Q: The target is a bacterial DinB-like domain-containing protein: MRPARNDYADYYQQYIDLVEGEDILNILSSLNKEISDVSNSFPQSKGNYSYAPGKWSVKEVIGHMMDTDRIFAYRALAIARGEKQPLPSFNQDDYVKNGKFNLRELSDLTYEYRLLRESNILLFKGFDQSVYSNRGIAAEREVTVLALMWMIAGHQKHHLNILREKYLQ

The starting binder is a nanobody: DVQLVESGGGLVQAGGSLRLSCAASGFTFDDYWTYWGRQAPGKGREWVSGIDDITGYPAYASSVKGRFTISRDNAKNTLYLQMNNLKPEDTALYYCARHRDDDFTRAYWGQGTQVTVSS

Co-folded model of the target and the binder:
Amino acid sequence: MRPARNDYADYYQQYIDLVEGEDILNILSSLNKEISDVSNSFPQSKGNYSYAPGKWSVKEVIGHMMDTDRIFAYRALAIARGEKQPLPSFNQDDYVKNGKFNLRELSDLTYEYRLLRESNILLFKGFDQSVYSNRGIAAEREVTVLALMWMIAGHQKHHLNILREKYLQ
Amino acid sequence: DVQLVESGGGLVQAGGSLRLSCAASGFTFDDYWTYWGRQAPGKGREWVSGIDDITGYPAYASSVKGRFTISRDNAKNTLYLQMNNLKPEDTALYYCARHRDDDFTRAYWGQGTQVTVSS
Repeated sequence: MRPARNDYADYYQQYIDLVEGEDILNILSSLNKEISDVSNSFPQSKGNYSYAPGKWSVKEVIGHMMDTDRIFAYRALAIARGEKQPLPSFNQDDYVKNGKFNLRELSDLTYEYRLLRESNILLFKGFDQSVYSNRGIAAEREVTVLALMWMIAGHQKHHLNILREKYLQ
Repeated sequence: DVQLVESGGGLVQAGGSLRLSCAASGFTFDDYWTYWGRQAPGKGREWVSGIDDITGYPAYASSVKGRFTISRDNAKNTLYLQMNNLKPEDTALYYCARHRDDDFTRAYWGQGTQVTVSS
């Protein structure tokens, strides 16, 4: 089941459209393998590589993907649990800067990301389907529990495509 | 103050063309990702086309690919949408938008310009 157009901010349409299929839990499980495949394409020495001044390194892209997965999963949890208060946005540039991802090993970041994905899949499996349509406000926009699951998948596809296209040269 | 002002909408027959403009002010244009969205009556908002800051290339929704062309003029701080071979299903309020983060932090939307395509 794919989210309806009004279930997420219009910008995320381009990311969600990168994701083929209908079964989001199986999609997220398959994408967990892709995390390892892309990370293993980089030698350890390329972890701090950036393709241009001012762009994130490989490690920083992965760190951003993990931060975003945690935040989107928290939003899904909160809205599934009936949270009525608006949920805050985050400044991704500040998070990457303060995350200090370049000080960590690429393999360590990849391992954490896979464990995070496994944990989020179990969280989502625990949701009754009746809560998938629950609506909340996050980053000043309406979003559903279902859409947040798809946003995680689409965000991963987007950034993994960038890693392949811009960083593996 | 941040402003995004759309213009160029109107009534056009199916098969016709329109060029939309979005004049931007109050921010550094090149620091933000910009896109066009649209909203038809009774339907959800749809992302139409954007310039991906990471790849630097234009991107299009499948419903408009090959018919619409996005471009920008940095000297004029203006985003454009050339719309060719218009169909009645393209009828919508078209708005330009900026954002900087995947999480819509610092997002801003213009008020939009109406495009109506008659059959």

How does it sit?

A: All structures and binding changes here are computational predictions, not laboratory measurements. Numbering is sequential along each chain. In the binder's CDR3 loop, Asp102 hydrogen-bonds to target Tyr15, His64, His155 and His159, while Asp103 forms a salt bridge with target Arg75. CDR1 and the framework rest against the target helix carrying Asp10, Tyr11 and Gln14.

Q: Do Asp52Ser, Asp53Lys and Arg106Tyr make the binder stick better?

A: No, predicted binding is far worse, so the start remains the incumbent, our best design so far. The CDR2 aspartates only graze the target, whereas Arg106 in CDR3 pairs with target Asp93. Losing that salt bridge may matter, but the variant cannot be placed reliably, and no change can be singled out.

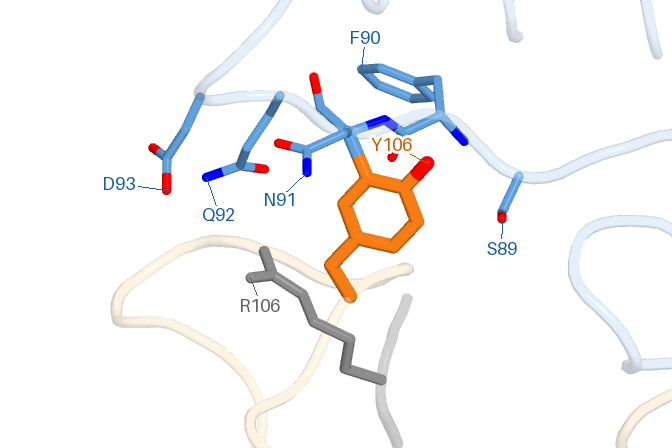
Arg106Tyr near target Gln92 and Asp93, with the old side chain gray, the new one orange and target residues blue. In every panel, a dashed line is a polar contact in that particular model; only those that persist from model to model count as bonds in the text.

Q: After Trp33Thr, Asp52Leu and Asp102Phe, does it bind more or less avidly?

A: More avidly, the prediction suggests, and this becomes the incumbent. Phe102 keeps the backbone hydrogen bonds to target Tyr12 and Gln92, but exchanges aspartate's polar network for a fit against target Tyr12, Tyr15, Thr68, Phe72, Met151 and His155. Leu52 nestles among target Gln14, Tyr15, Leu18 and His158. In CDR1, Thr33 hydrogen-bonds to target Tyr15, where tryptophan leans on target Tyr11. Burying nonpolar surface plausibly helps, though the changes share the credit.

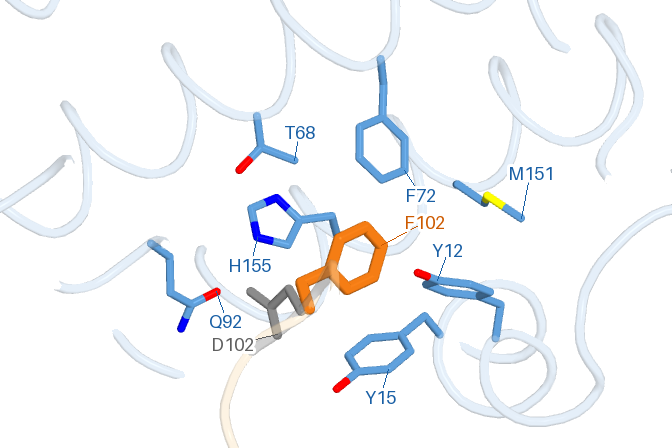
Asp102Phe among target Tyr12, Tyr15, Phe72, Met151 and His155.

Q: If Leu52Glu and Ala59Ser were the only differences from the incumbent, would binding stay the same?

A: No, it is predicted to fall sharply. Glu52 retains target His158 but loses leucine's other partners, and Ser59, also in CDR2, loosens alanine's contact with target Gln14. A charge probably suits the partly greasy patch around position 52 poorly.

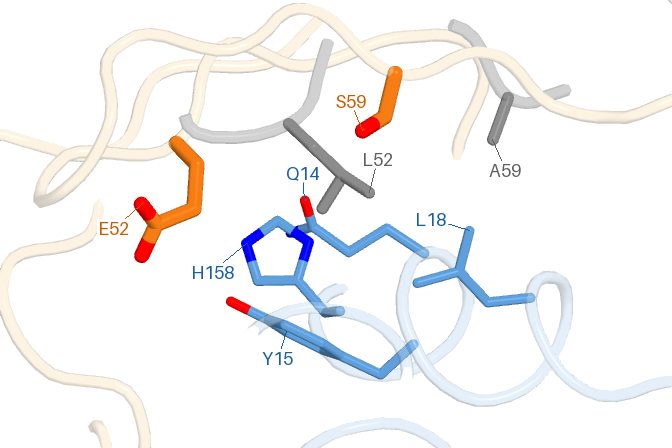
Leu52Glu and Ala59Ser beside target Gln14, Tyr15, Leu18 and His158.

Q: Thr33Ile with Arg100Phe: good or bad for binding?

A: Bad; modelled binding drops. Ile33 touches target Tyr15 and His158 but lacks threonine's hydrogen-bonding hydroxyl. Phe100 in CDR3 keeps a backbone bond to target Gln92 while losing arginine's salt bridge to target Asp93. Binder Asp53 and Tyr57 also lose hydrogen bonds, so the cause is unresolved.

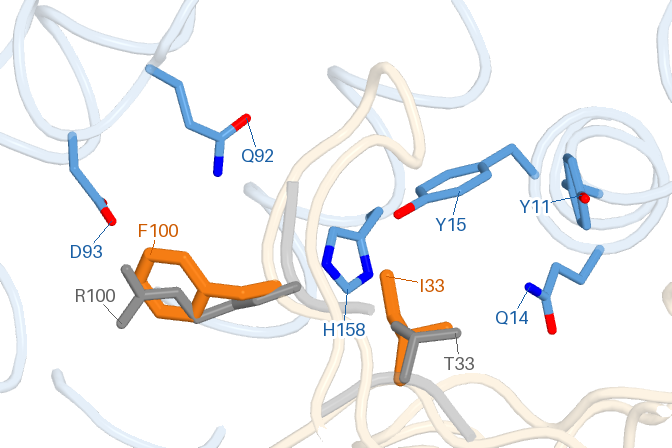
Thr33Ile and Arg100Phe with target Tyr15, Gln92, Asp93 and His158.

Q: With Gly50Gln, Asp53Ser and Asp103Gln, does the binder become less sticky?

A: Yes, far less by prediction, with no dependable bound arrangement. In the incumbent, Gly50 in CDR2 skims target Gln14, Asp53 hydrogen-bonds to target His158, and Asp103 engages target Arg75 and the Phe90 backbone. Neutral glutamine cannot preserve the salt bridge with Arg75, which is one possible cause.

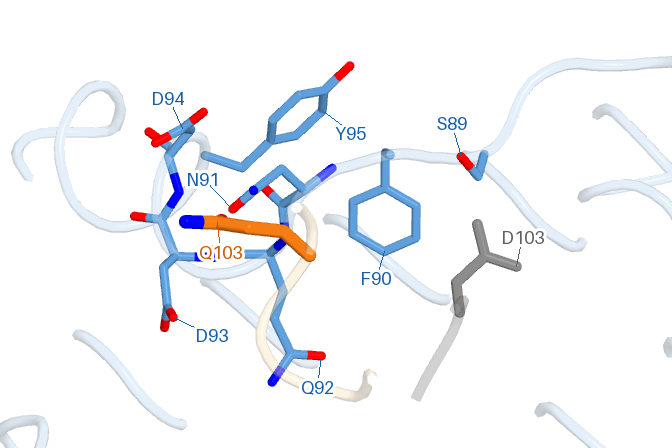
Asp103Gln near target Ser89 and Phe90, with the variant laid onto the earlier design's pose.

Q: Do Asp101Gly and Thr105Ile improve the hold on the target?

A: Yes, computed binding improves, and both CDR3 changes join the incumbent. Asp101 lies against target Gln92, near the like-charged target Asp93; glycine removes that charge and makes a backbone hydrogen bond to target Tyr11. Ile105 meets target Ser89, where threonine meets target Ala139 and Glu140. Relief of repulsion may contribute, but it is not isolated here.

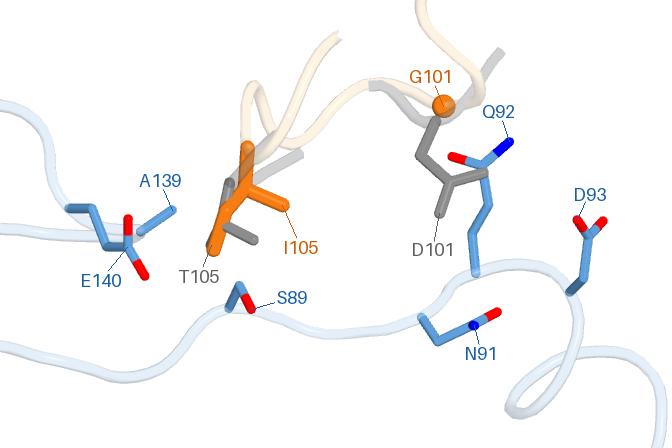
Asp101Gly and Thr105Ile with target Ser89, Gln92, Asp93, Ala139 and Glu140.

Q: After Tyr57Asn, is binding more or less avid?

A: Much less avid, according to the prediction. Tyr57 in CDR2 lies across target Leu18, Asn161 and Glu165, hydrogen-bonding to the last. Asparagine only brushes the first two, and binder Thr33 loses its bond to target Tyr15. The long aromatic side chain seems needed to span these helices.

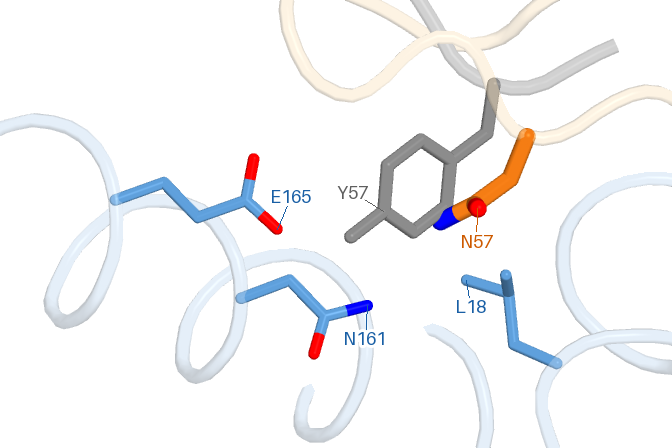
Tyr57Asn beside target Leu18, Asn161 and Glu165.

Q: With only Phe102Met and Asp103Ile added, would binding remain the same?

A: No, a large decrease is expected, and no convincing placement emerges. The variant gives up both the ring lodged among the target's aromatics and the acid paired with target Arg75. Either loss could be responsible.

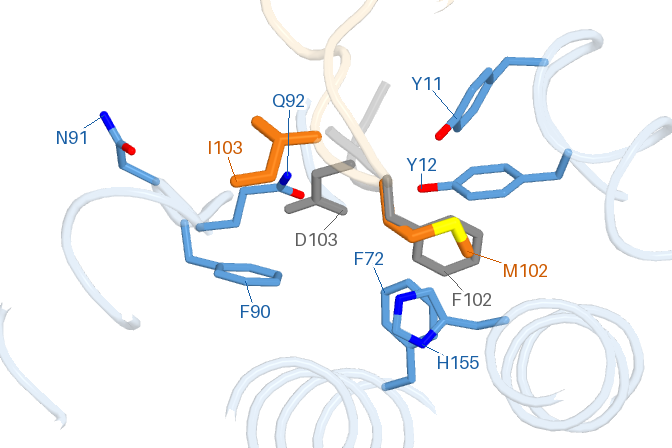
Phe102Met and Asp103Ile near target Tyr12, Phe72, Phe90 and His155.

Q: Gly101Ile: good idea or bad?

A: Bad; predicted affinity drops. Isoleucine gains contact with target Gln92, but the backbone bond to target Tyr11 disappears. Glycine may permit a loop shape that residues with side chains adopt less easily.

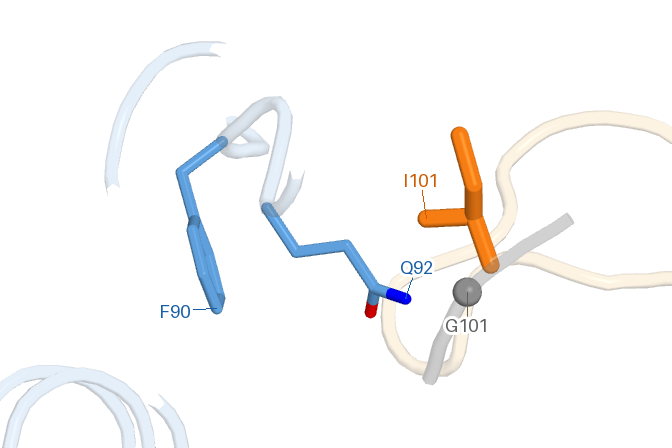
Gly101Ile beside target Phe90 and Gln92.

Q: Does Arg100Asp make the binder less sticky?

A: No, it is modelled as stickier and becomes the incumbent. The local contacts do not explain this: the salt bridge to target Asp93 goes, and Asp100 finds no lasting partner on the target. Elsewhere, binder Thr33 settles against target Gln14 and Tyr15, and binder Ile51 gains a backbone bond to that glutamine, suggesting an indirect effect.

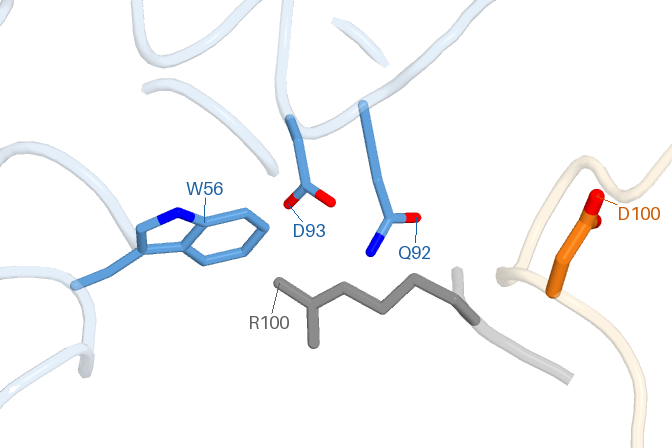
Arg100Asp with target Trp56, Gln92 and Asp93.

Q: Do Leu52Thr and Phe102Asp help it stick?

A: No, predicted binding is far weaker. Of leucine's partners, Thr52 keeps only target Tyr15. Asp102 recovers hydrogen bonds to target His64, His155 and His159 but sheds most of the ring's contacts. The polar bonds apparently cannot repay the packing lost across both sites.

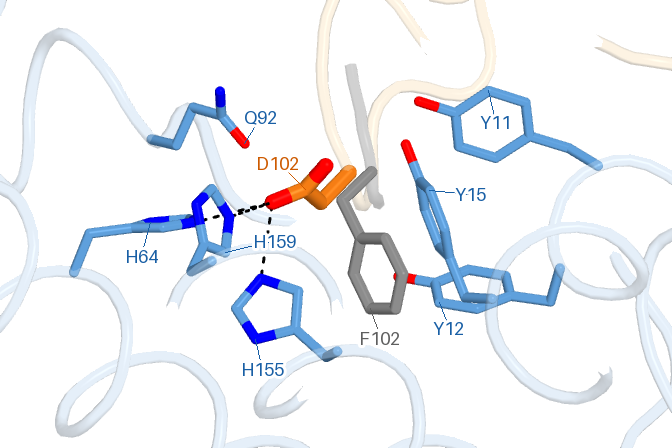
Phe102Asp among target Tyr12, His64, His155 and His159.

Q: After Leu52Met and Asp103Tyr, does it bind more or less avidly?

A: Far less avidly in the prediction, which finds no trustworthy pose. The incumbent's Asp103 now bridges to both target Arg75 and Arg141, and bulky, uncharged tyrosine is probably a poor substitute. Methionine might also fit leucine's patch less well.

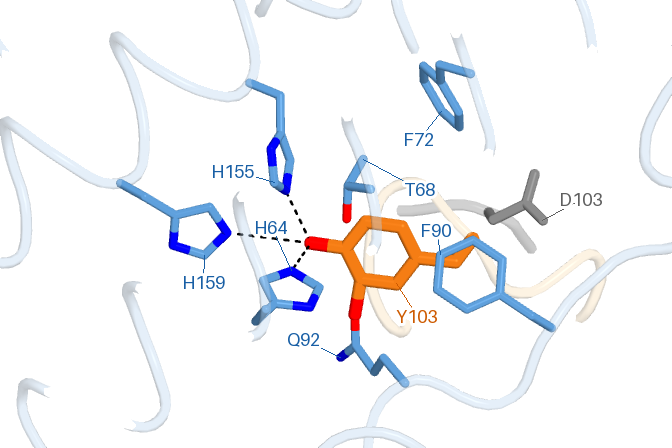
Asp103Tyr near target Thr68, Phe72 and Phe90.

Q: If Phe102Tyr were the sole difference, would binding hold steady?

A: No, computed binding falls steeply. The binder shifts, and Tyr102 rests against target Asn91, outside phenylalanine's pocket. Binder Thr33 also loses its hold on target Gln14 and Tyr15. The pocket accepts a short aspartate, so the likely problem is fitting a hydroxyl at the ring's tip rather than polarity alone.

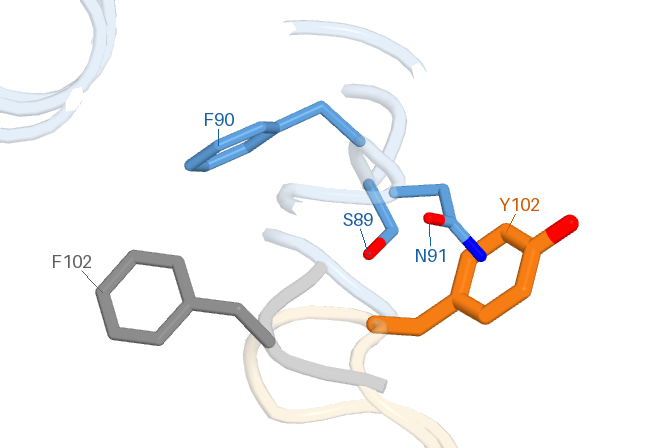
Phe102Tyr near target Ser89, Phe90 and Asn91, with the old binder laid onto the new pose.

Q: Thr34Pro, Ile54Leu and Asp103Pro: good or bad for binding?

A: Bad; predicted binding drops heavily, leaving the pose uncertain. In the incumbent, Thr34 in CDR1 hardly reaches target Gln14, and Ile54 in CDR2 contacts target Ile162 and Lys166. Pro103 removes the acid serving the target's arginines, and either proline could distort the backbone, but their effects cannot be separated.

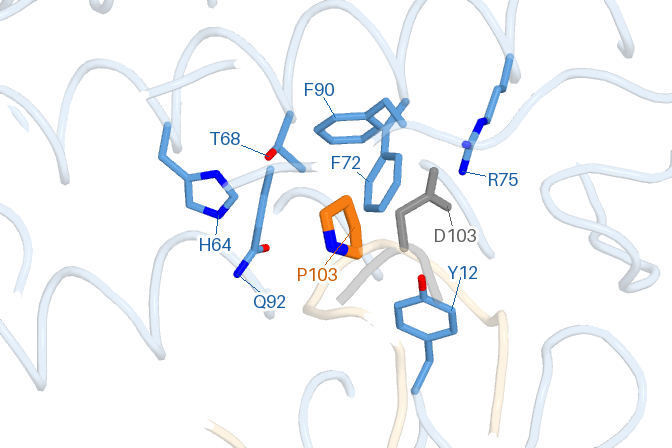
Asp103Pro with target Phe72, Arg75 and Phe90.

Q: With Asp53Gly and Phe102Asp, does the binder become less sticky?

A: Yes, it is expected to be much less sticky. Gly53 loses the hydrogen bond to target His158. Asp102 again bonds to the target's histidines while giving up the ring's contacts with target Thr68, Phe72 and Met151. This fits a preference for phenylalanine, though Gly53 may share the blame.

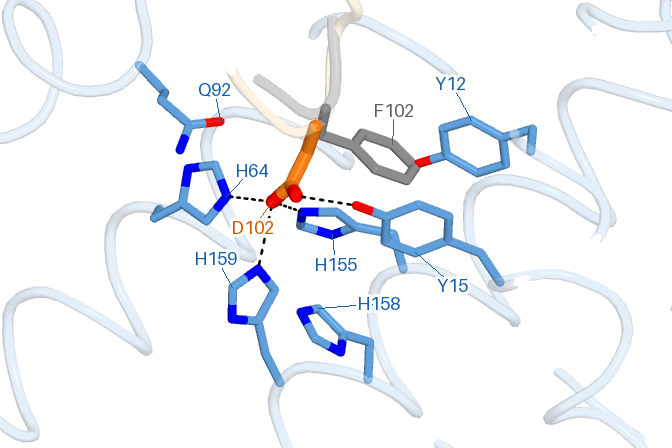
Phe102Asp beside target Tyr15, His64, His155 and His159.

Q: Which design comes out best overall?

A: The one carrying Trp33Thr, Asp52Leu, Arg100Asp, Asp101Gly, Asp102Phe and Thr105Ile. It has a confidently modelled interface and is predicted to bind far better than the start: DVQLVESGGGLVQAGGSLRLSCAASGFTFDDYTTYWGRQAPGKGREWVSGILDITGYPAYASSVKGRFTISRDNAKNTLYLQMNNLKPEDTALYYCARHDGFDFIRAYWGQGTQVTVSS

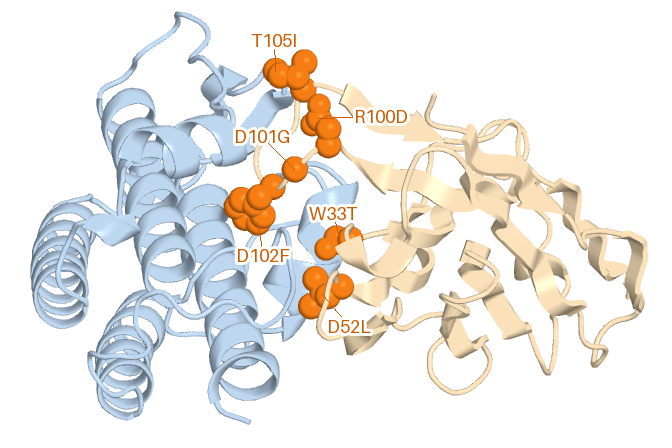
The final complex, with the target pale blue, the binder pale orange and side chains that differ from the start as orange spheres.

Q: What does this target want from a binder?

A: The predictions favor phenylalanine at binder position 102, filling the largely aromatic pocket, and tyrosine at 57, spanning target Leu18 and Glu165. They also prefer glycine over isoleucine at 101 and aspartate over arginine at 100. Single changes support each of these.

From combined changes, and so less certainly, they favor aspartate at 103 facing the target's arginines, nonpolar leucine at 52, and hydrogen-bonding side chains at 33 and 53. They argue against adding a hydroxyl to Phe102, shortening Tyr57, making Leu52 polar or removing the charge of Asp103; every variant lacking that aspartate fails to find a reliable pose.